# An antibody Fv against a glutaredoxin domain-containing protein

The target was a glutaredoxin domain-containing protein from Verrucomicrobiota.

Target sequence: MHGLNRKIGDSPTTFIVALLHPFSLTSIVMNTPILYIKSGCPWCTEALSFFSANNVRLETREVRSNKAFMEQMVKHSNQTKTPTFVHGQFVVADFDIGEFKAALNQAPAVKAELGL

Starting Fv, numbered sequentially along each chain: VH: EVQLVESGAEVKKPGASVKVSCKASGYTFTSYYIHWVRQAPGQRLEWMGWIDAEKGDTKYSQKFQDRVTITRDTSASTAYMELSSLRSEDTAIYYCARPKKSSDDDDDDNFAGKASYWGQGTLVTVSS VL: QSALTQPASVSGSPGQSITISCTGTSSDIGGYNYVSWFQQHPGKAPKLMLYDVSNRLSGVSSRFSGSKSGNTASLTISGLQAEDEADYYCSSGTSDKTSVFGGGTKLTVL

A model of the two together, with the target as the first chain:
């Protein structure tokens, strides 16, 4: 296990270049959640405000302007709707904040990791 | 937590009316529609109608439109379904349900099939 | 308004896969992608499992999947478990912006 390469906020570029081991390629990367959004989506704006207010660090991926991000989201969620939250195996698609909280309550380890 | 809590069971005589309440909590009441769906014992689910909690606009199924009235009180975060001229075949469990959020692409697709939160159901028994 | 047609019952053994069909018309399943599936255990309200043909609600096991072809939608449950024993209802939106339900299918796990 390569824990030294797994700091929160560590540069993904440095990590990717330095680690070409089959064992550790993806499992040690900093566990920054991804939020897939669409520009102009009010549900996405609400989700971003919620995560910001609760100090949840995440990476935002806009899917209207980036076809690869849309394909990633569809691979995770099997749908094209936003917002979609991905953290490891925890996926919540097409959500409002109430739906997100309900899903999170069924995943207490993820809830603890997010500080919620 | 989103919750829909319905009023208690009712026993009514044929020809009477019943009004079932559905109190919503855990979300902004005016941001979502409320659907009413019933289920007679051993029977299929039947969609009765919806209300736009913000505007108060309604849509009713053709089967019920002459007898059903759906209303709401925004200050109480409560929707109501009133069914008049009751018959024995109106004996059923009456559910209120809230859809999941609208699609980022399909805001006018407000169907009972997207109802992700349901009340506990209100049994209405119509007998003499 | 027309009801959607489902088989009255299906059965399977633990670990098997089963499929429940839901047949409508071009005015609902055939013309639009508004198919949903609900699970209902005795004495409980319906629980939304899938919507828009194949989209699982958050928290629903990936053992549940949905598809459609023409006027027929299908719910497939893989790795069947005792807890899956329930009634299953399909629904669809219609061209008239109303909602219709199927007659329900009782799933028995043997």
């Amino acid at each position: 296990m390569h824990g030294l390469n797994r700091k929160i906020g560590d540069s993904p570029t440095t990590f990717i270049v330095a680690l070409l081991h089959p064992f550790s390629l993806t499992s040690i990367v900093m566990n920054t959640p991804i939020l897939y959004i669409k520009s102009g989506c009010p549900w996405c704006t609400e989700a971003l405000s919620f995560f910001s207010a609760n100090n949840v660090r995440l990476e935002t991926r806009e899917v209207r302007s980036n076809k690869a991000f849309m394909e990633q989201m569809v691979k995770h969620s099997n749908q094209t709707k936003t917002p979609t939250f991905v953290h490891g195996q925890f996926v919540v698609a097409d959500f409002d904040i109430g739906e997100f909280k309900a899903a999170l309550n069924q995943a207490p380890a993820v809830k603890a990791e997010l500080g919620l | 937590e989103v919750q829909l809590v319905e009023s208690g069971a009712e026993v009514k005589k044929p020809g009477a009316s019943v009004k079932v309440s559905c109190k919503a909590s855990g979300y902004t009441f005016t941001s979502y529609y409320i659907h009413w769906v019933r289920q007679a014992p051993g029977q299929r689910l039947e969609w009765m109608g919806w209300i736009d909690a913000e505007k108060g606009d309604t849509k009713y199924s053709q089967k019920f439109q002459d007898r059903v009235t759906i209303t709401r009180d925004t200050s109480a975060s409560t929707a109501y379904m009133e069914l008049s001229s009751l018959r024995s075949e109106d004996t059923a469990i009456y559910y209120c349900a809230r859809p999941k959020k609208s699609s980022d692409d399909d805001d006018d697709d407000n169907f009972a099939g997207k109802a992700s939160y349901w009340g506990q159901g209100t049994l209405v028994t119509v007998s003499s | 308004q027309s009801a959607l047609t489902q088989p009255a019952s299906v059965s399977g053994s633990p670990g098997q896969s089963i499929t429940i069909s839901c047949t409508g018309t071009s005015s609902d399943i055939g013309g639009y992608n508004y198919v949903s599936w609900f699970q209902q255990h005795p004495g409980k309200a319906p629980k939304l499992m899938l919507y828009d043909v194949s989209n699982r609600l958050s928290g629903v096991s990936s053992r549940f999947s949905g598809s459609k072809s023409g006027n027929t939608a299908s719910l497939t449950i893989s790795g069947l478990q005792a807890e899956d024993e329930a009634d299953y209802y399909c629904s669809s939106g219609t061209s008239d912006k109303t909602s219709v339900f199927g007659g329900g299918t009782k799933l028995t796990v043997l």

All structures and binding outcomes here are computer predictions, not measurements.

## 1. VH R98L and VH S116A

The first variant carried VH R98L and S116A, and its predicted binding was weaker than that of the reference, the starting Fv. VH R98, in CDR-H3, had formed a salt bridge with target D96, while VH S116 only grazed target E99. The variant could not be placed reliably on the target. Leucine cannot pair with a carboxylate, so the lost bridge was the likelier cause, though neither mutation was tested alone.

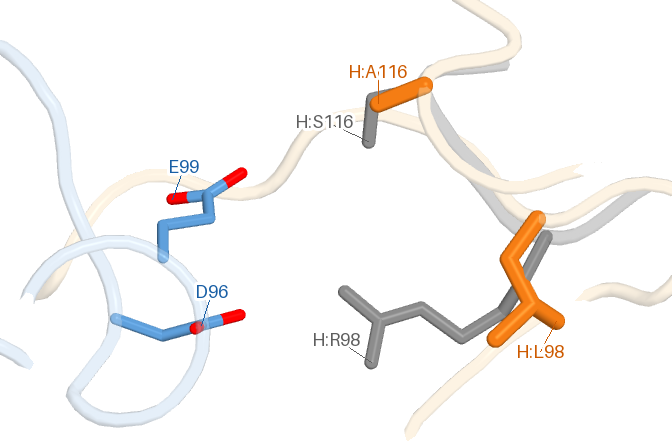
VH R98L and S116A overlaid on the reference pose near target D96 and E99, with old side chains gray, new ones orange and target residues blue. Each close-up shows one of several predicted models, with close polar atoms joined by dashes; the text counts only contacts that most of the models share.

## 2. VH K101I and VL Y51R

Together, VH K101I and VL Y51R lowered the predicted affinity. VH K101 had lain against target W43, D94, F95 and D96, forming a salt bridge with D94 and a hydrogen bond to the T82 backbone. VL Y51, a framework residue, had hydrogen-bonded to target Q79 and D94. No dependable pose emerged. Isoleucine lacks lysine's reach and charge, and arginine has a very different shape from tyrosine, so both contacts with D94 may have suffered.

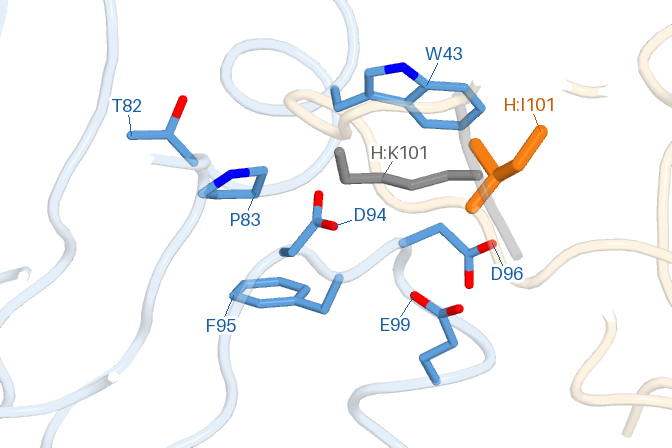
VH K101I overlaid on the reference pose among target W43, T82 and D94 to D96.

## 3. VH S103N and VH D104Y

Adding VH S103N and D104Y was expected to weaken binding. In CDR-H3, S103 had packed against target K81 and hydrogen-bonded to it. VH D104 had touched target C41, formed a salt bridge with K38 and hydrogen-bonded to T82, including its backbone. The variant's orientation was uncertain, plausibly because a bulky, neutral ring could not stand in for such a well-connected carboxylate.

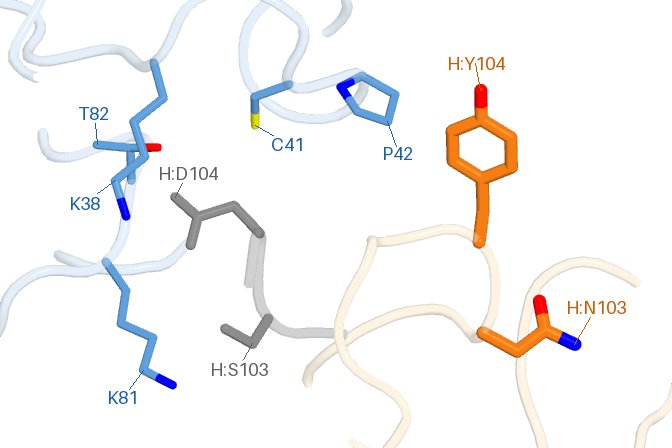
VH S103N and D104Y overlaid on the reference pose near target K38, C41, K81 and T82.

## 4. VH S103G and VH S116Y

Modelling VH S103G with S116Y suggested poorer binding. Glycine removed the hydroxyl beside target K81 and would make the loop more flexible, while tyrosine added bulk where serine had only brushed target E99. With no trustworthy pose, I could not separate the two effects.

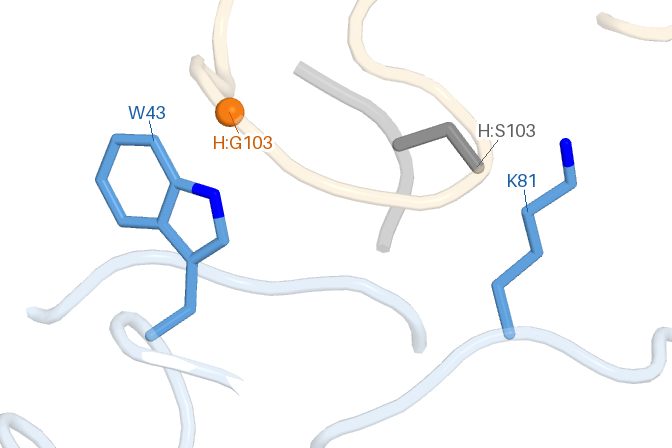
VH S103G overlaid on the reference pose beside target W43 and K81.

## 5. VH K101I and VH S103Q

For VH K101I with S103Q, the computed verdict was weaker binding than the reference. The binding mode was again unresolved. Isoleucine gave up the charge that had paired with target D94, this time with VL Y51 intact. Glutamine can still hydrogen-bond, but may have been too long for the serine's place against target K81.

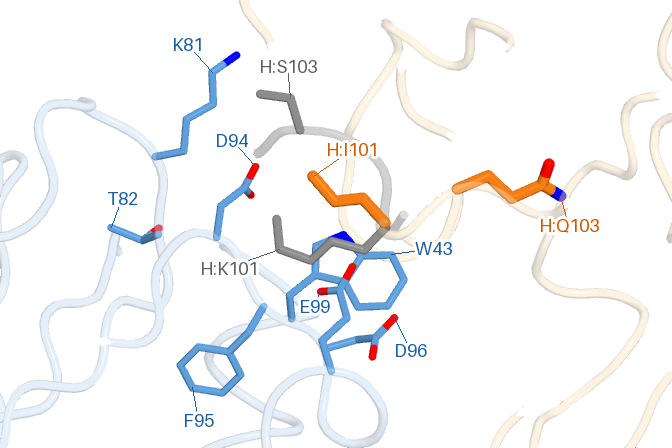
VH K101I and S103Q overlaid on the reference pose near target W43, K81 and D94.

## 6. VH Y32F and VH S102A

The point about VH Y32F and S102A was that they weakened the predicted interaction. VH Y32, in CDR-H1, had rested on target W43, and VH S102 had hydrogen-bonded to that tryptophan through its own backbone. Each mutation removed only a hydroxyl, leaving the ring and backbone available, yet no reliable complex formed. The old contacts did not explain this.

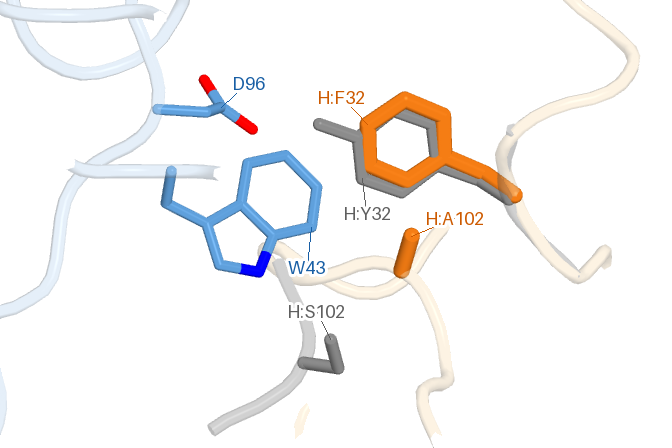
VH Y32F and S102A overlaid on the reference pose near target W43 and D96.

## 7. VH Y32Q and VH K101A

Next came VH Y32Q with K101A, whose modelled binding was weaker than that of the reference. Glutamine replaced the ring against target W43, and alanine removed both the long chain that had packed there and the charge facing target D94. The pose was uncertain. Every variant so far lacking VH K101 had fared worse, which suggested that it mattered, although it had always changed alongside another residue.

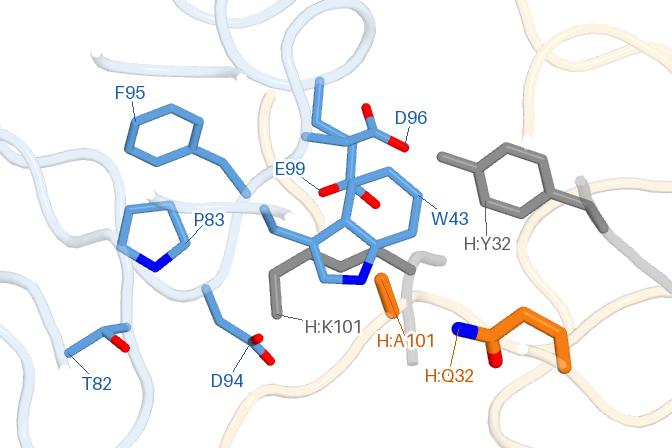
VH Y32Q and K101A with target W43, T82 and D94 to D96.

## 8. VH Y32N and VL S58Y

VH Y32N and VL S58Y left the predicted affinity about where it was. The asparagine made no persistent target contact, and VH K101 lost its salt bridge with target D94 and its packing on D94 and F95. In CDR-L2, however, the serine had only skimmed target V92 and A103, whereas the tyrosine packed against V91, V92 and A103. That hydrophobic contact may have offset the losses. The starting Fv remained the reference.

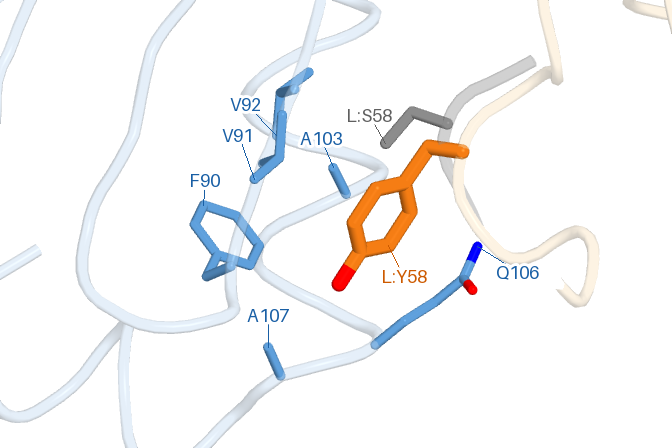
VL S58Y beside target V91, V92 and A103.

## 9. VH D105Q and VH D106Y

Introducing VH D105Q and D106Y was expected to loosen binding. These CDR-H3 aspartates had formed salt bridges with target K38 and K81, respectively. With both neutralized, the Fv found no convincing placement. I inferred that this basic patch of the target favored acidic partners, without knowing which aspartate mattered more.

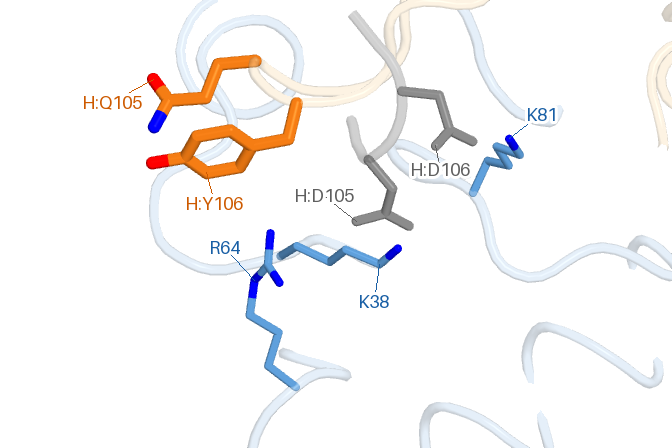
VH D105Q and D106Y overlaid on the reference pose near target K38, R64 and K81.

## 10. VL L57Y and VL S99V

The calculation for VL L57Y with S99V suggested better binding. In CDR-L2, the leucine had made no lasting target contact, but the longer tyrosine packed against target E99. VL position 99, in CDR-L3, had no regular contact as either serine or valine. The tyrosine was the more plausible source of the gain, though it was not isolated.

VH D106 lost its salt bridge with target K81, so that bridge appeared dispensable. Both mutations were kept, and this variant became the reference.

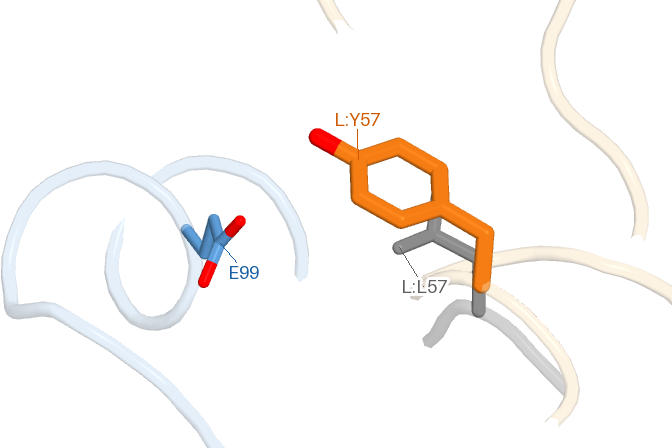
VL L57Y beside target E99.

## 11. VH A53P and VL N55H

For VH A53P with VL N55H, predicted binding was essentially level with the new reference. VH position 53, in CDR-H2, did not engage the target before or after. In CDR-L2, histidine preserved the asparagine's packing on target Q79 and added a hydrogen bond to it. An exposed hydrogen bond competes with water, which may explain the lack of benefit. Neither mutation was carried forward.

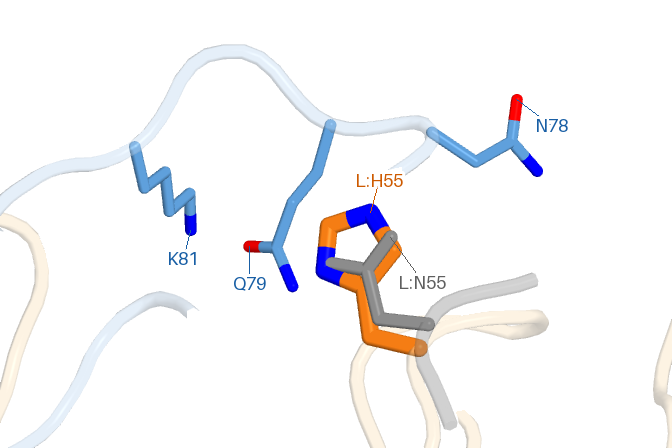
VL N55H near target N78, Q79 and K81.

## 12. VH K101Y and VH D105W

What stood out about VH K101Y and D105W was how greatly they weakened the modelled interaction. The lysine had paired with target D94 while packing along W43, F95 and D96, and the aspartate had paired with target K38. No credible pose remained. Large aromatics offered more surface, but probably could not replace charge matching at the acidic and basic patches together.

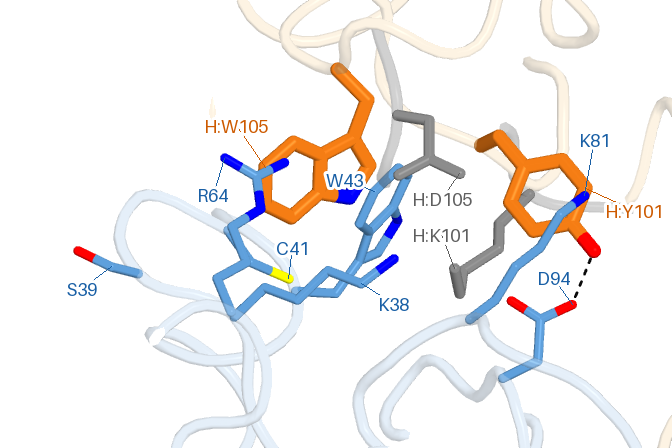
VH K101Y and D105W near target K38, W43, R64, K81 and D94.

## 13. VH S103R and VH Y117P

The variant with VH S103R and Y117P had far weaker predicted binding than the reference. VH S103 had packed on target K81, and VH Y117, at the end of CDR-H3, had made only glancing contact with target E99. The complex was poorly defined. Arginine would bring a positive charge next to a lysine, and proline could distort the base of the loop. None of the replacements for VH S103 had fared well, hinting at a need for serine's small polar side chain, but each had a companion mutation.

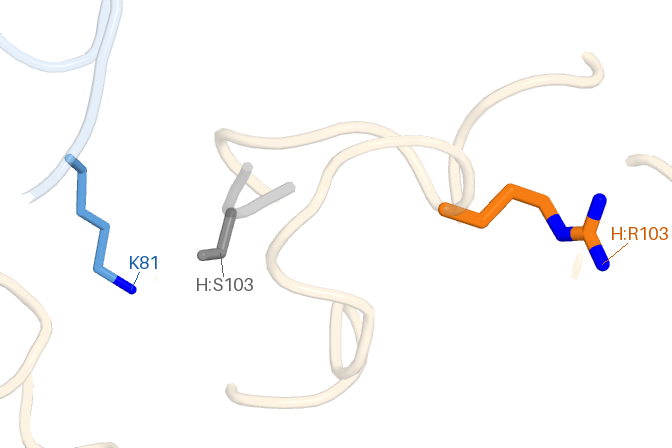
VH S103R overlaid on the reference pose beside target K81.

## 14. VH Y32W and VL N55K

VH Y32W and VL N55K sharply lowered the computed affinity. In this reference, VH Y32 only brushed target W43, and VL N55 packed on target Q79. The variant had no well-determined pose. Tryptophan may have crowded the edge of the interface, or lysine may have been repelled by nearby target K81, in a position where the usually neutral histidine had been tolerated.

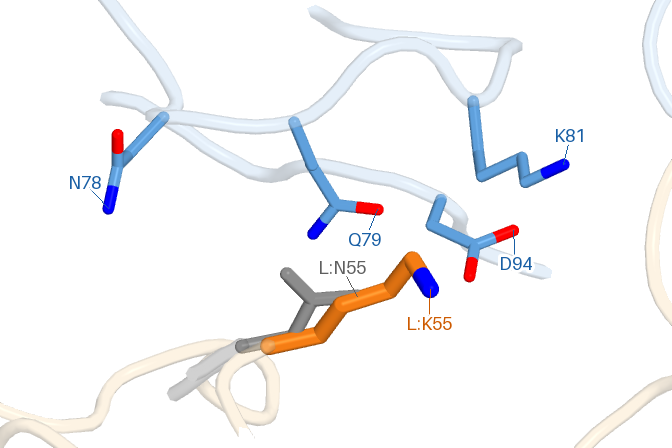
VL N55K near target N78, Q79, K81 and D94.

## 15. VH Y32L and VL Y51F

Adding VH Y32L and VL Y51F was predicted to make binding weaker. The leucine actually packed on target W43, which the tyrosine had only grazed. Phenylalanine at VL 51, however, lost the hydrogen bonds to target Q79 and D94 and made no stable contact, and VL N55 lost its packing on Q79. The missing hydroxyl was the likeliest explanation, suggesting that this framework tyrosine helped hold VL against the target.

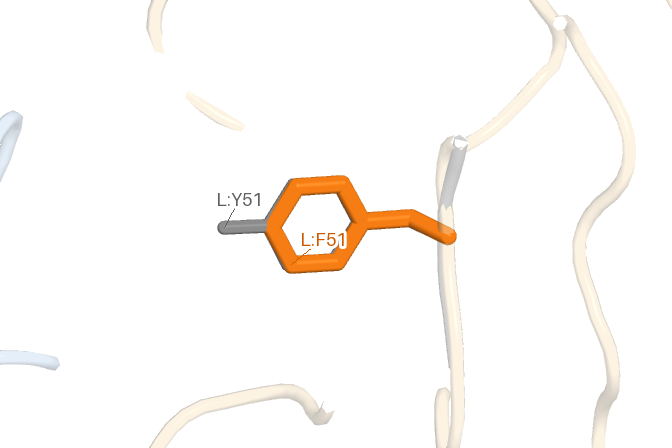
VL Y51F, with the reference binder overlaid on the variant's pose and no target residue close enough to draw.

## 16. VH Y32R and VH A53V

Modelling VH Y32R with A53V pointed to better binding. Arginine turned the marginal contact with target W43 into packing and formed a salt bridge with target D96. Unlike the other residues tried at VH 32, it offered a positive charge to that aspartate, which probably explained the gain, as VH V53 made no consistent target contact.

VH S102 also gained a hydrogen bond to target W43, while target K81 lost its packing with VH S103 and its salt bridge with VL D52. This variant, with both mutations, became the reference.

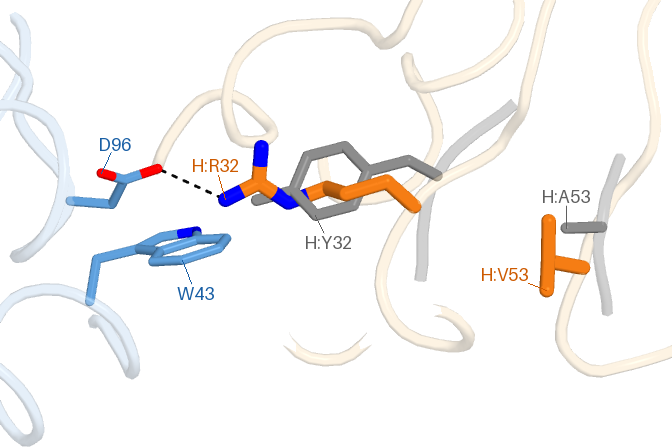
VH Y32R and A53V with target W43 and D96.

## 17. VH N110Y and VH Y117V

For VH N110Y with Y117V, the prediction was improved binding over the reference. In CDR-H3, the new Y110 just reached target W43, where asparagine had made no sustained contact, and V117 gave up the tyrosine's slight contact with target E99. These small changes hardly explained the result. VH D105 gained a salt bridge with target K81, so the loop may have settled differently. Both mutations were kept.

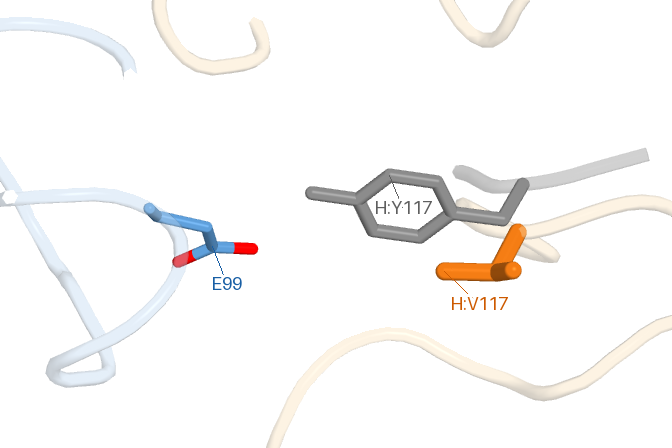
VH Y117V near target E99.

## The final design and what the target wants

That last variant was the best overall, with a confidently modelled interface and far better predicted binding than the starting Fv. It carried VH Y32R, A53V, N110Y and Y117V, together with VL L57Y and S99V.

Final sequences: VH: EVQLVESGAEVKKPGASVKVSCKASGYTFTSRYIHWVRQAPGQRLEWMGWIDVEKGDTKYSQKFQDRVTITRDTSASTAYMELSSLRSEDTAIYYCARPKKSSDDDDDDYFAGKASVWGQGTLVTVSS VL: QSALTQPASVSGSPGQSITISCTGTSSDIGGYNYVSWFQQHPGKAPKLMLYDVSNRYSGVSSRFSGSKSGNTASLTISGLQAEDEADYYCSSGTSDKTVVFGGGTKLTVL

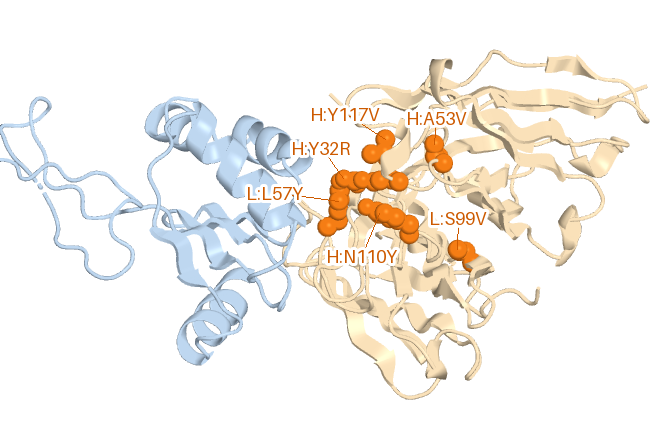
The final complex, with the target pale blue, the binder pale orange and side chains that differ from the start shown as orange spheres.

The predictions favored matching the target's charged patches, though the paired mutations leave individual contributions inferred. Its acidic patch suited long, basic side chains: VH R32 at D96, VH K100 at E99, and VH K101 at D94, where the lysine also packed along W43 and F95. Its basic patch suited aspartates, with VH D104 engaging K38 and T82, and VH D105 pairing with K38, R64 and K81.

Between these, the models favored small serines at VH 102 and 103, hydrogen-bonding to target W43 and K81. On VL, they favored tyrosines able to hydrogen-bond: Y51 to target Q79 and D94, and Y57 to target E99. A neutral polar residue at VL 55 suited target Q79.

The predictions argued against replacing the charged residues of CDR-H3 with hydrophobic or aromatic ones, adding positive charge near target K81, or removing the hydroxyl of VL Y51. The gains came from variants that preserved the core contacts and changed residues that had made little or no contact with the target.